A protein surface made mostly of polar side chains is awkward to bind, because its groups must give up water at an interface and it offers little hydrocarbon to bury in return. The site examined here, on a conserved phage C-terminal domain-containing protein from Periweissella fabaria, posed that problem: threonine, glutamine and histidine lined a helical face with only a few nonpolar residues among them. The binder was a nanobody of 121 residues. All structures and changes in binding described here were predicted by a computational model, and none was observed experimentally.

Target sequence, possibly one domain of the protein: MNSEQSTDRNQEACTQIITHLNAKTGRRYNPKAISTRKLLNARLQEGYQVEDFIKVIDTKVSHWLNDEKYNMYLRPGTLFGAKFDNYINENVSNSDKRNGSCSDEEVWYE

Starting nanobody: EVQLVESGGGTVQPGGSLRLSCEVSGTFSFIYRMGWDRQAPGKQRELVATITFTNEINYADSVKGRFAISRDKDKNTVYLEMNNLKPEDTAVYYCDVEVLRRGTPGLVRSWGQGTQVTVSS

Predicted complex (target, then binder):
Amino acid sequence: MNSEQSTDRNQEACTQIITHLNAKTGRRYNPKAISTRKLLNARLQEGYQVEDFIKVIDTKVSHWLNDEKYNMYLRPGTLFGAKFDNYINENVSNSDKRNGSCSDEEVWYE
Amino acid sequence: EVQLVESGGGTVQPGGSLRLSCEVSGTFSFIYRMGWDRQAPGKQRELVATITFTNEINYADSVKGRFAISRDKDKNTVYLEMNNLKPEDTAVYYCDVEVLRRGTPGLVRSWGQGTQVTVSS
Repeated sequence: MNSEQSTDRNQEACTQIITHLNAKTGRRYNPKAISTRKLLNARLQEGYQVEDFIKVIDTKVSHWLNDEKYNMYLRPGTLFGAKFDNYINENVSNSDKRNGSCSDEEVWYE
Repeated sequence: EVQLVESGGGTVQPGGSLRLSCEVSGTFSFIYRMGWDRQAPGKQRELVATITFTNEINYADSVKGRFAISRDKDKNTVYLEMNNLKPEDTAVYYCDVEVLRRGTPGLVRSWGQGTQVTVSS
């Protein structure tokens, strides 16, 4: 596939991901912002799918949206940056709750 | 604008089945969520079922186990299979979609014209 076709698919994915973030947070992040596209494209290149981003958004919204201190971190730079791998693995931890972890409140600052 | 075309309504006896369809057309970037509302005479419109672009599904409690929602992404069409229909399911059923329009920062919700479903003995 040439680079134009790859760019179109990545742009569609970026639009879907940021539309979902905006819907869940009530914010108006621009899916075409250069910094946002760089973050999302980097994660997509690592093999993550749109569904992975949706799960991270849903999980972190559930943790942070109604938290006066942490709701400000519901933004592309935090969610889709260097900590993305950590956040995606929080979604897998439903089975790990049986391990007696007491810190669902573990939060990563960027 | 988006246009919504519903079909598949009609009259059936209690215990019967119907399948509703809604095709979405017009200018938009993508369809975020599709679904069905209904409104019985004298009642408020209520949400019946939704399906998102990632295939996450939600049903009203009154229809769980009897109704099944699905979509065809390539045809921009949502379906509602209605089984074991009851008189209380009698209503106008509306296609209910949220789309991202080109050039707008947010989702726009649109409803179709509605299709009558009547369950009577």

Residues were numbered sequentially along each chain, without an antibody numbering scheme. The nanobody initially approached through all three binding loops, with Phe30 and Tyr32 in CDR1, Phe53 in CDR2 and Leu107 in CDR3. Its Glu56 lay near the like-charged Asp58 of the target. At each step a script edited the parent, meaning the best design so far, and the variant was compared with that parent.

The first step changed leucine 107 to alanine in CDR3, where the leucine had rested against the target's Thr19. The variant came out far behind in the prediction. The model could not place it reliably on the target. A lone methyl group probably could not reach the threonine, depriving a small interface of the main contact made by this loop.

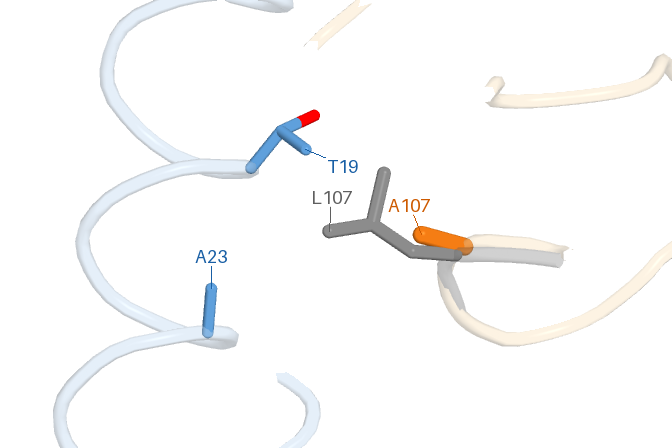
Leucine 107 to alanine, laid onto the parent's pose near Thr19 and Ala23, with the old side chain in gray, the new one in orange and the target's residues in blue. In every panel, a dashed line is a polar contact in that particular model; only those that persist from model to model count as bonds in the text.

Step 2 combined tyrosine 32 to tryptophan with proline 105 to glutamate in CDR3. The tyrosine had hydrogen-bonded to the target's His20 and lain against both that residue and Ala23, while the proline had only grazed the target's Asn22. In the prediction, the pair came out far behind. No dependable binding geometry emerged. Losing the hydroxyl and adding a charge were both possible causes, which this step could not separate.

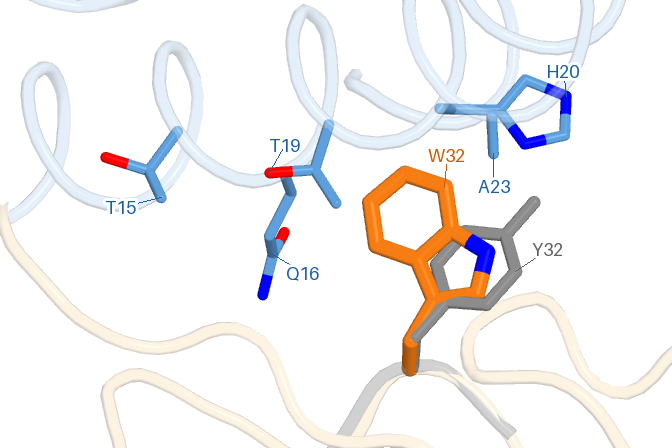
Tyrosine 32 to tryptophan, laid onto the parent's pose among the target's Thr19, His20 and Ala23.

Step 3 changed proline 105 to aspartate and leucine 107 to histidine, replacing the CDR3 residues beside the target's Asn22 and Thr19, respectively. This variant came out far behind the parent in the prediction, and its position on the target was uncertain. Two polar groups may have been too costly to strip of water where hydrocarbon had sat, although neither could be blamed individually.

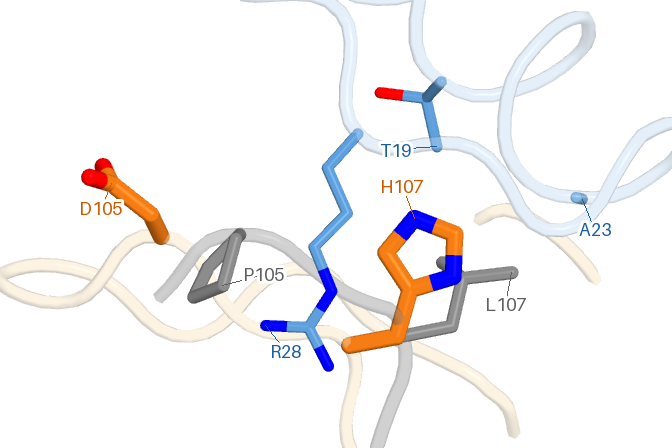
Leucine 107 to histidine and proline 105 to aspartate, laid onto the parent's pose near the target's Thr19, Ala23 and Arg28.

In step 4, phenylalanine 53 to isoleucine replaced the CDR2 ring that had lain against the target's Gln16 and Ile54. The prediction put the variant far behind, with no reliable placement. Since isoleucine is also hydrophobic, the position appeared to depend on the reach and flat shape of the ring.

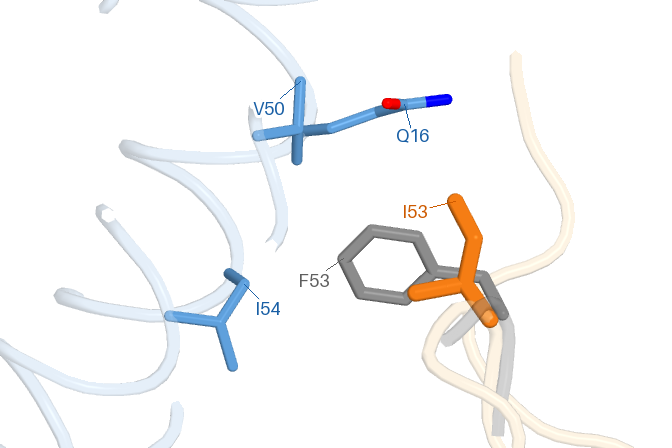
Phenylalanine 53 to isoleucine, laid onto the parent's pose near the target's Gln16, Val50 and Ile54.

Step 5 made tyrosine 32 to tryptophan alone, at the CDR1 contact with the target's His20 and Ala23. It came out far behind in the prediction, and the model settled on no arrangement of the complex. This edit was thus sufficient for a loss like that in step 2. The larger indole, lacking a hydroxyl, probably could not reproduce the tyrosine's fit and hydrogen bond to His20.

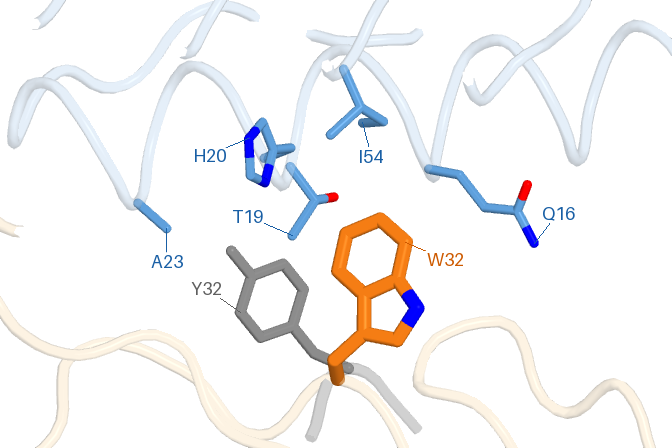
Tyrosine 32 to tryptophan, with the target's Gln16, Thr19, His20 and Ala23.

Step 6 paired phenylalanine 30 to tryptophan with phenylalanine 53 to methionine. The first ring had covered the target's Thr15, Gln16 and Thr19, and the second its Gln16 and Ile54. Together the edits came out far behind in the prediction, leaving the pose undetermined. Enlarging one ring while making the other a flexible chain may have spoiled the fit around Gln16, but their shares were unknown.

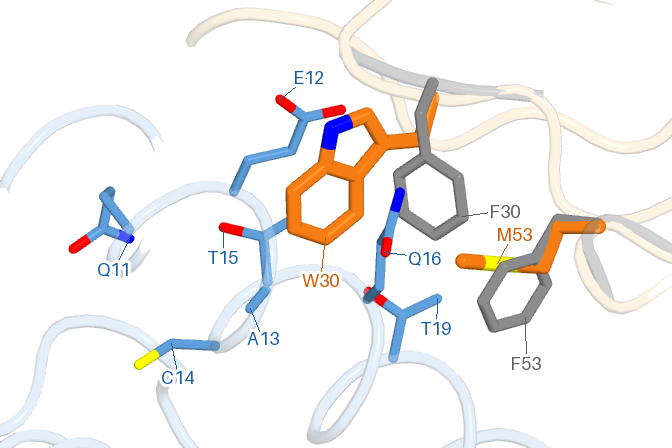
Phenylalanine 30 to tryptophan and phenylalanine 53 to methionine, laid onto the parent's pose near the target's Thr15, Gln16 and Thr19.

Step 7 made proline 105 to glutamine and glycine 106 to leucine in CDR3. The proline had brushed the target's Asn22, and the glycine had made no consistent contact. The variant came out ahead in the prediction and became the parent. Gln105 reached Asn30 and Pro31 in a target loop, whereas Leu106 still had no regular partner. The added contact may have helped, as may the changed backbone preferences on replacing both proline and glycine.

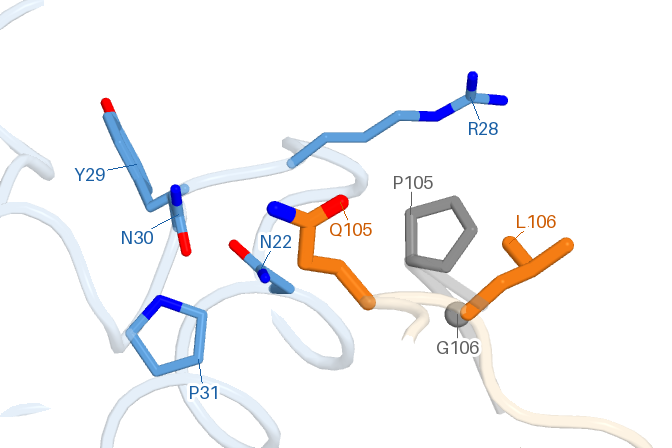
Proline 105 to glutamine and glycine 106 to leucine, with the target's Asn22, Arg28, Asn30 and Pro31.

Step 8 combined threonine 54 to isoleucine in CDR2 with glutamine 105 to leucine. The threonine had just reached the target's Ile54, while the glutamine had met its Asn30 and Pro31. In the prediction this design came out ahead, and both edits were carried forward. The binder's new Ile54 lay against the target's Glu51 and Ile54, and Leu105 against the target's Arg28 and Pro31. Both plausibly buried more hydrocarbon, since even glutamate and arginine have nonpolar stems, but the gain could not be divided between them.

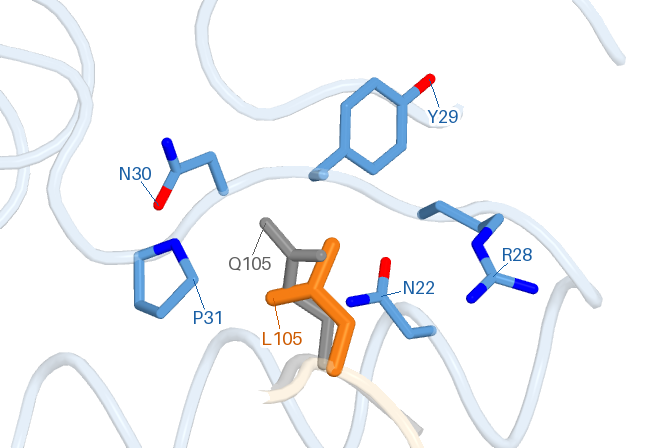
Glutamine 105 to leucine, with the target's Arg28, Asn30 and Pro31.

Step 9 shortened glutamate 98 to aspartate at the base of CDR3, where the glutamate had lacked any lasting target contact. The edit came out ahead in the prediction and was kept. The pose shifted, and Asp98 touched and hydrogen-bonded to Tyr109 in the target's C-terminal tail. The binder's Arg33 also bonded to that tyrosine, its Leu100 met the target's Thr19, and its Leu105 formed a backbone hydrogen bond to the target's Asn22. In exchange, the binder's Tyr32 left Thr19 and Leu105 left Pro31. The shorter side chain probably held the same charge at a better distance for receiving the tail.

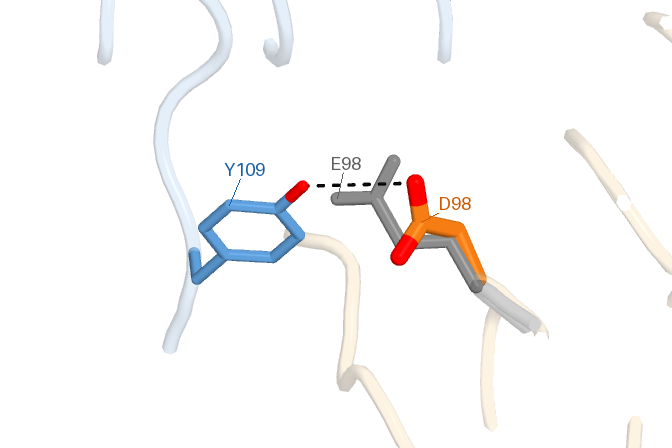
Glutamate 98 to aspartate beside the target's Tyr109, with the old binder laid onto the new pose.

Step 10 made phenylalanine 30 to alanine, at the contact with the target's Thr15, Gln16 and Thr19, together with phenylalanine 53 to tyrosine, beside its Gln16 and Ile54. The result came out far behind in the prediction. No trustworthy pose was found. Removing a whole ring from the helical face was a likely cause, though the added hydroxyl could also have contributed.

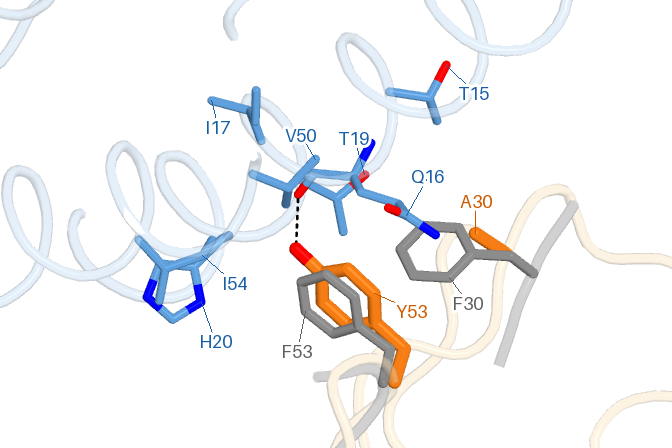
Phenylalanine 30 to alanine and phenylalanine 53 to tyrosine, with the target's Thr15, Gln16, Thr19 and Ile54.

In step 11, isoleucine 54 to serine replaced the CDR2 side chain touching the target's Glu51 and Ile54. The prediction placed this variant far behind. Serine kept the contact with the target's Ile54 but lost Glu51, and the pose shifted. The binder's Tyr32 gained the target's Ala23, but Arg33 and Asp98 both released the target's Tyr109. Nonpolar bulk here therefore seemed to hold the nanobody in the orientation needed to engage the tail.

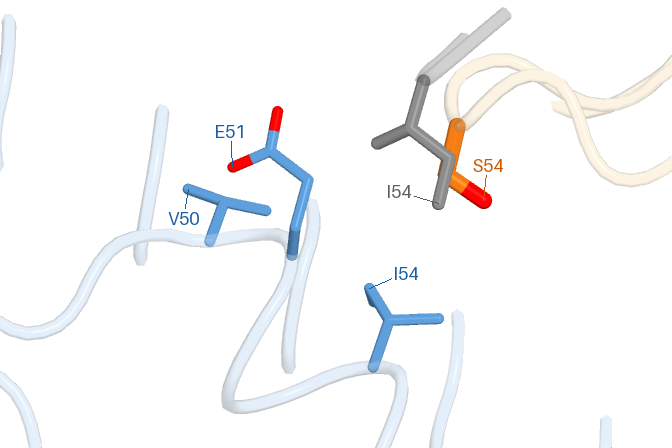
Isoleucine 54 to serine, with the target's Val50, Glu51 and Ile54.

Step 12 changed arginine 33 to histidine in CDR1. The arginine had lain against the target's Asp104 and hydrogen-bonded to its backbone and to Tyr109. The variant came out far behind in the prediction. Histidine found no stable partner, and in the shifted pose the binder's Asp98 lost Tyr109 and its Leu100 lost Thr19, although Tyr32 gained helix contacts. A short, mostly neutral ring apparently could not replace a long, positive hydrogen-bond donor beside the acidic tail.

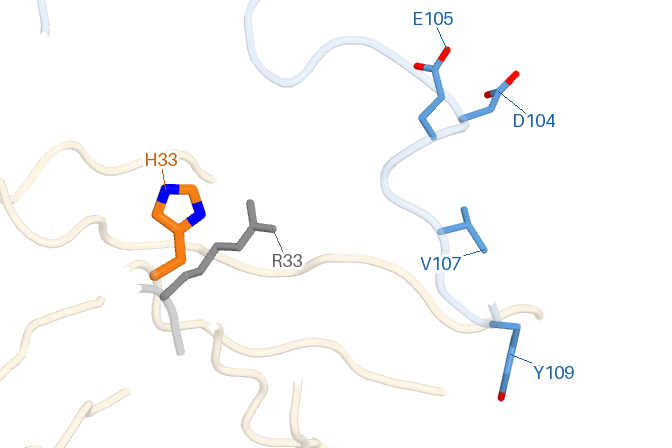
Arginine 33 to histidine, with the target's Asp104, Glu105, Val107 and Tyr109.

Step 13 made leucine 106 to tyrosine. In the current parent, this CDR3 leucine sat among the target's Asn22, Arg28, Tyr109 and Glu110. The tyrosine came out plainly behind in the prediction. It retained only Arg28 and Glu110, and the binder's Val108 lost Glu110, while Tyr32 replaced Leu100 against the target's Thr19. A rigid ring probably fitted poorly in the space between the target's loop and tail.

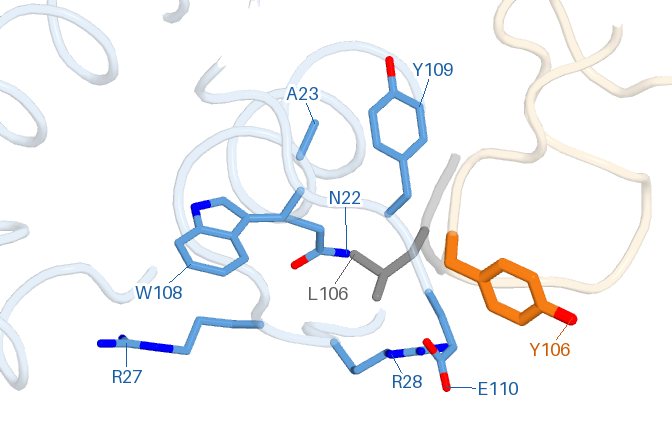
Leucine 106 to tyrosine, with the target's Asn22, Arg28, Tyr109 and Glu110.

Step 14 applied phenylalanine 53 to tyrosine by itself, adding a hydroxyl to the ring beside the target's Gln16 and Ile54. In the prediction, it came out plainly behind. Tyr53 kept Gln16 but lost the target's Ile54, and the neighbouring binder residue lost the target's Glu51, despite new contacts elsewhere with Ala23 and Gly26. The hydroxyl likely suited this nonpolar spot poorly. The loss was smaller than in step 10, suggesting that removing the binder's Phe30 had carried its own cost.

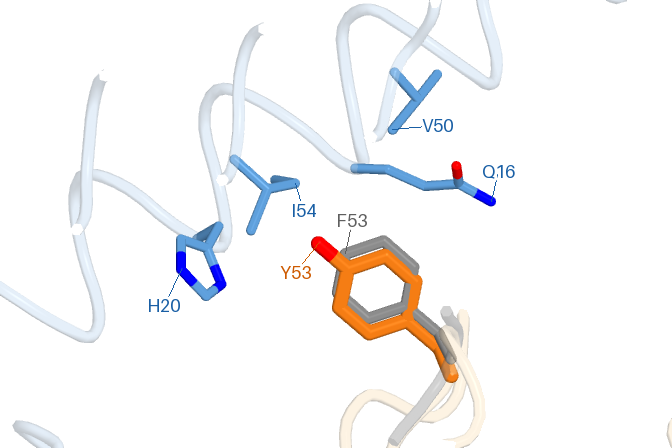
Phenylalanine 53 to tyrosine, with the target's Gln16, His20, Val50 and Ile54.

Step 15 paired two CDR3 edits: leucine 100 to tyrosine, next to the target's Thr19, and leucine 106 to threonine, among its Asn22, Arg28, Tyr109 and Glu110. They came out far behind in the prediction. Tyr100 touched Thr15 as well as Thr19, but Thr106 kept only Arg28. The binder's Leu107 and Val108 lost contacts with the tail, and its Arg102 approached the target's like-charged Lys32. Threonine may have been too short to support the tail, though neither edit was isolated.

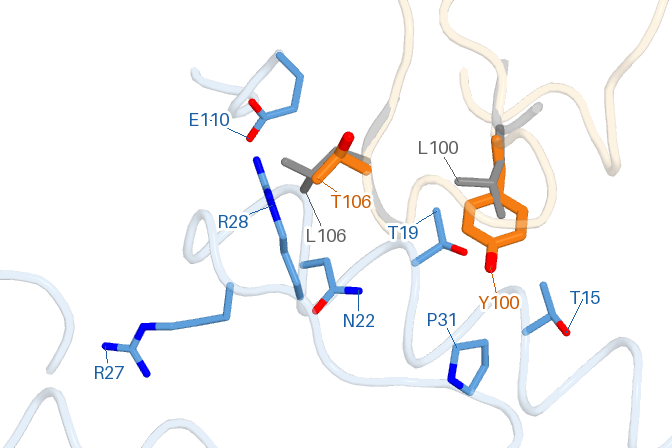
Leucine 100 to tyrosine and leucine 106 to threonine, with the target's Thr15, Thr19, Arg28 and Glu110.

In step 16, leucine 106 to arginine placed a positive charge at that same junction of the target's Asn22, Arg28, Tyr109 and Glu110. The variant came out about level in the prediction, and the parent stayed. Arginine lost Asn22 but kept the other partners and hydrogen-bonded to the backbone of the target's Gly26. The binder's Lys64 also bonded to the backbone of the target's Gly100. The arginine's flexible stem probably stood in for leucine, while repulsion from Arg28 may have offset the new bonds.

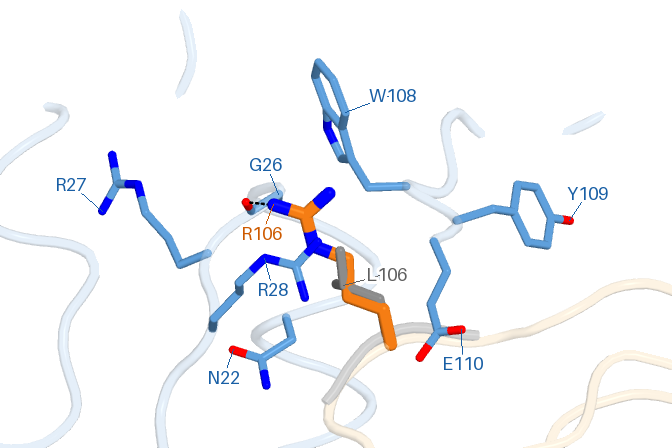
Leucine 106 to arginine, with the target's Gly26, Arg28, Tyr109 and Glu110.

Step 17 changed asparagine 58 to threonine at a CDR2 position with no persistent target contact. The prediction left the two designs roughly even, and the edit was not kept. Thr58 only skimmed the target's Gly100 and Ser101, presumably too lightly to matter.

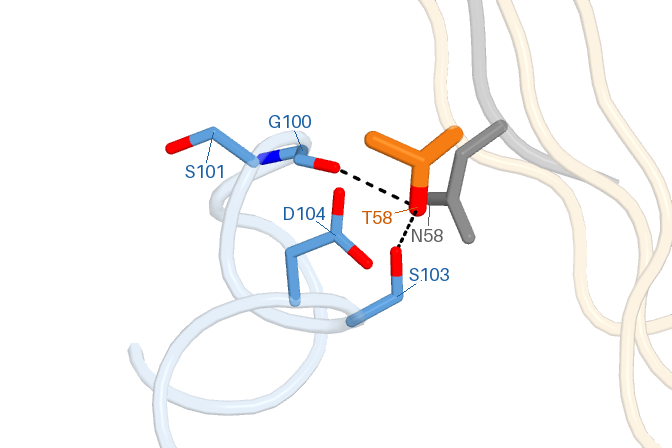
Asparagine 58 to threonine, with the target's Gly100, Ser101, Ser103 and Asp104.

Step 18 combined asparagine 58 to tyrosine, at that unengaged position, with leucine 100 to asparagine, beside the target's Thr19. This pair came out plainly behind in the prediction. Tyr58 found no regular partner, Asn100 still touched Thr19, and other binder residues gained contacts, including a backbone hydrogen bond from Leu105 to the target's Glu110. The contacts did not explain the loss.

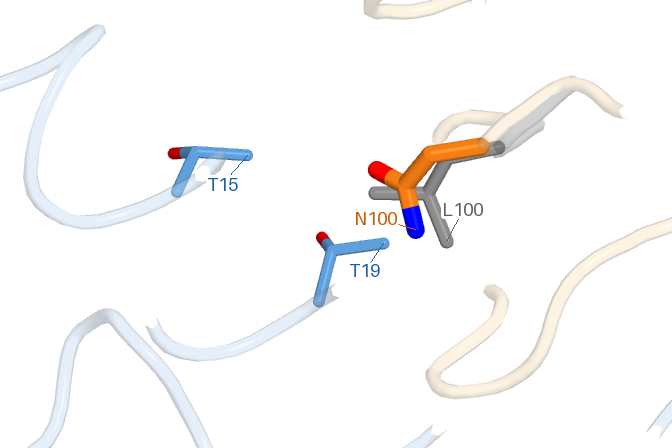
Leucine 100 to asparagine, with the target's Thr15 and Thr19.

Step 19 made arginine 33 to isoleucine and phenylalanine 53 to leucine. The arginine had bonded to the target's Asp104 and Tyr109, and the ring had met its Gln16 and Ile54. The variant came out far behind in the prediction. Ile33 held no contact, and Leu53 only grazed Gln16 and Val50. As the pose shifted, the binder gained Ala23 and Pro31 on the target, but Asp98 lost Tyr109 and Leu100 lost Thr19. Both edits probably contributed, given the earlier single edits at these positions.

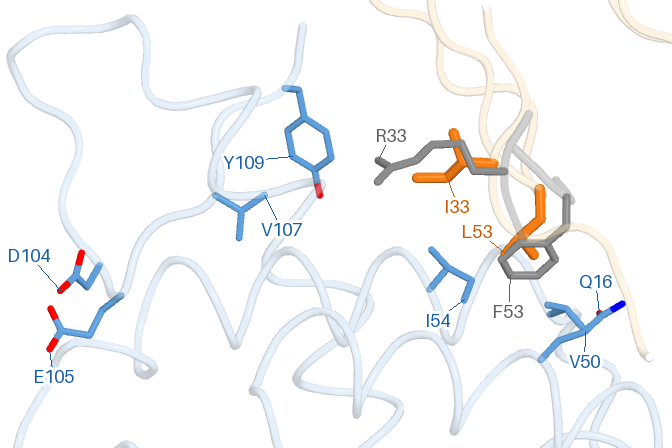
Arginine 33 to isoleucine and phenylalanine 53 to leucine, with the target's Gln16, Val50, Ile54, Asp104 and Tyr109.

The best design overall was that of step 9, which came out far ahead of the start in the prediction and had a confidently modelled interface. Its net edits were threonine 54 to isoleucine, glutamate 98 to aspartate, proline 105 to leucine and glycine 106 to leucine.

Final nanobody: EVQLVESGGGTVQPGGSLRLSCEVSGTFSFIYRMGWDRQAPGKQRELVATITFINEINYADSVKGRFAISRDKDKNTVYLEMNNLKPEDTAVYYCDVDVLRRGTLLLVRSWGQGTQVTVSS

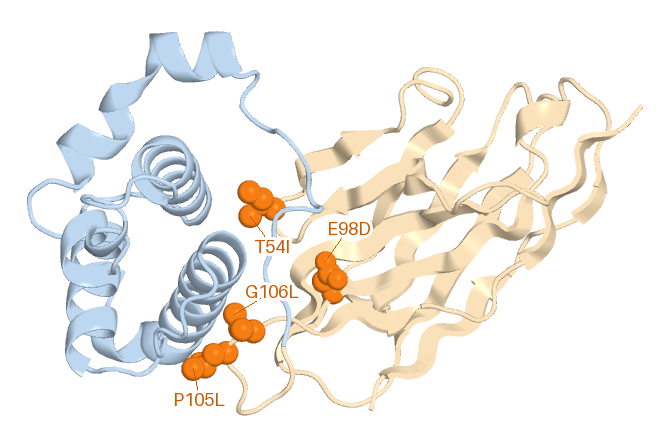
The final complex, with the target in pale blue, the binder in pale orange and the side chains that differ from the start as orange spheres.

On the target's helices, the predictions favored closely fitted rings and aliphatic side chains from the binder: Phe30 over Thr15, Gln16 and Thr19; Tyr32 bonded to His20; Phe53 against Gln16 and Ile54; an isoleucine at binder position 54 against Glu51 and Ile54; and Leu107 on Thr19 and Ala23. At the target's tail they favored precisely placed polar groups, with the binder's Arg33 and short Asp98 both bonding to Tyr109. Between these regions they favored leucine at binder position 105 and an aliphatic chain with sufficient reach at 106, either leucine or arginine. The binder's Arg109 also bonded to the target's Tyr109, and its framework Lys73 formed a salt bridge with the target's Glu12, but neither was varied, nor was Glu56 beside the target's Asp58. The predictions argued against shrinking the binder's side chain at 54 or 107, enlarging the ring at 32, removing the ring or adding a hydroxyl at 53, placing tyrosine at 106, and giving up the arginine at 33.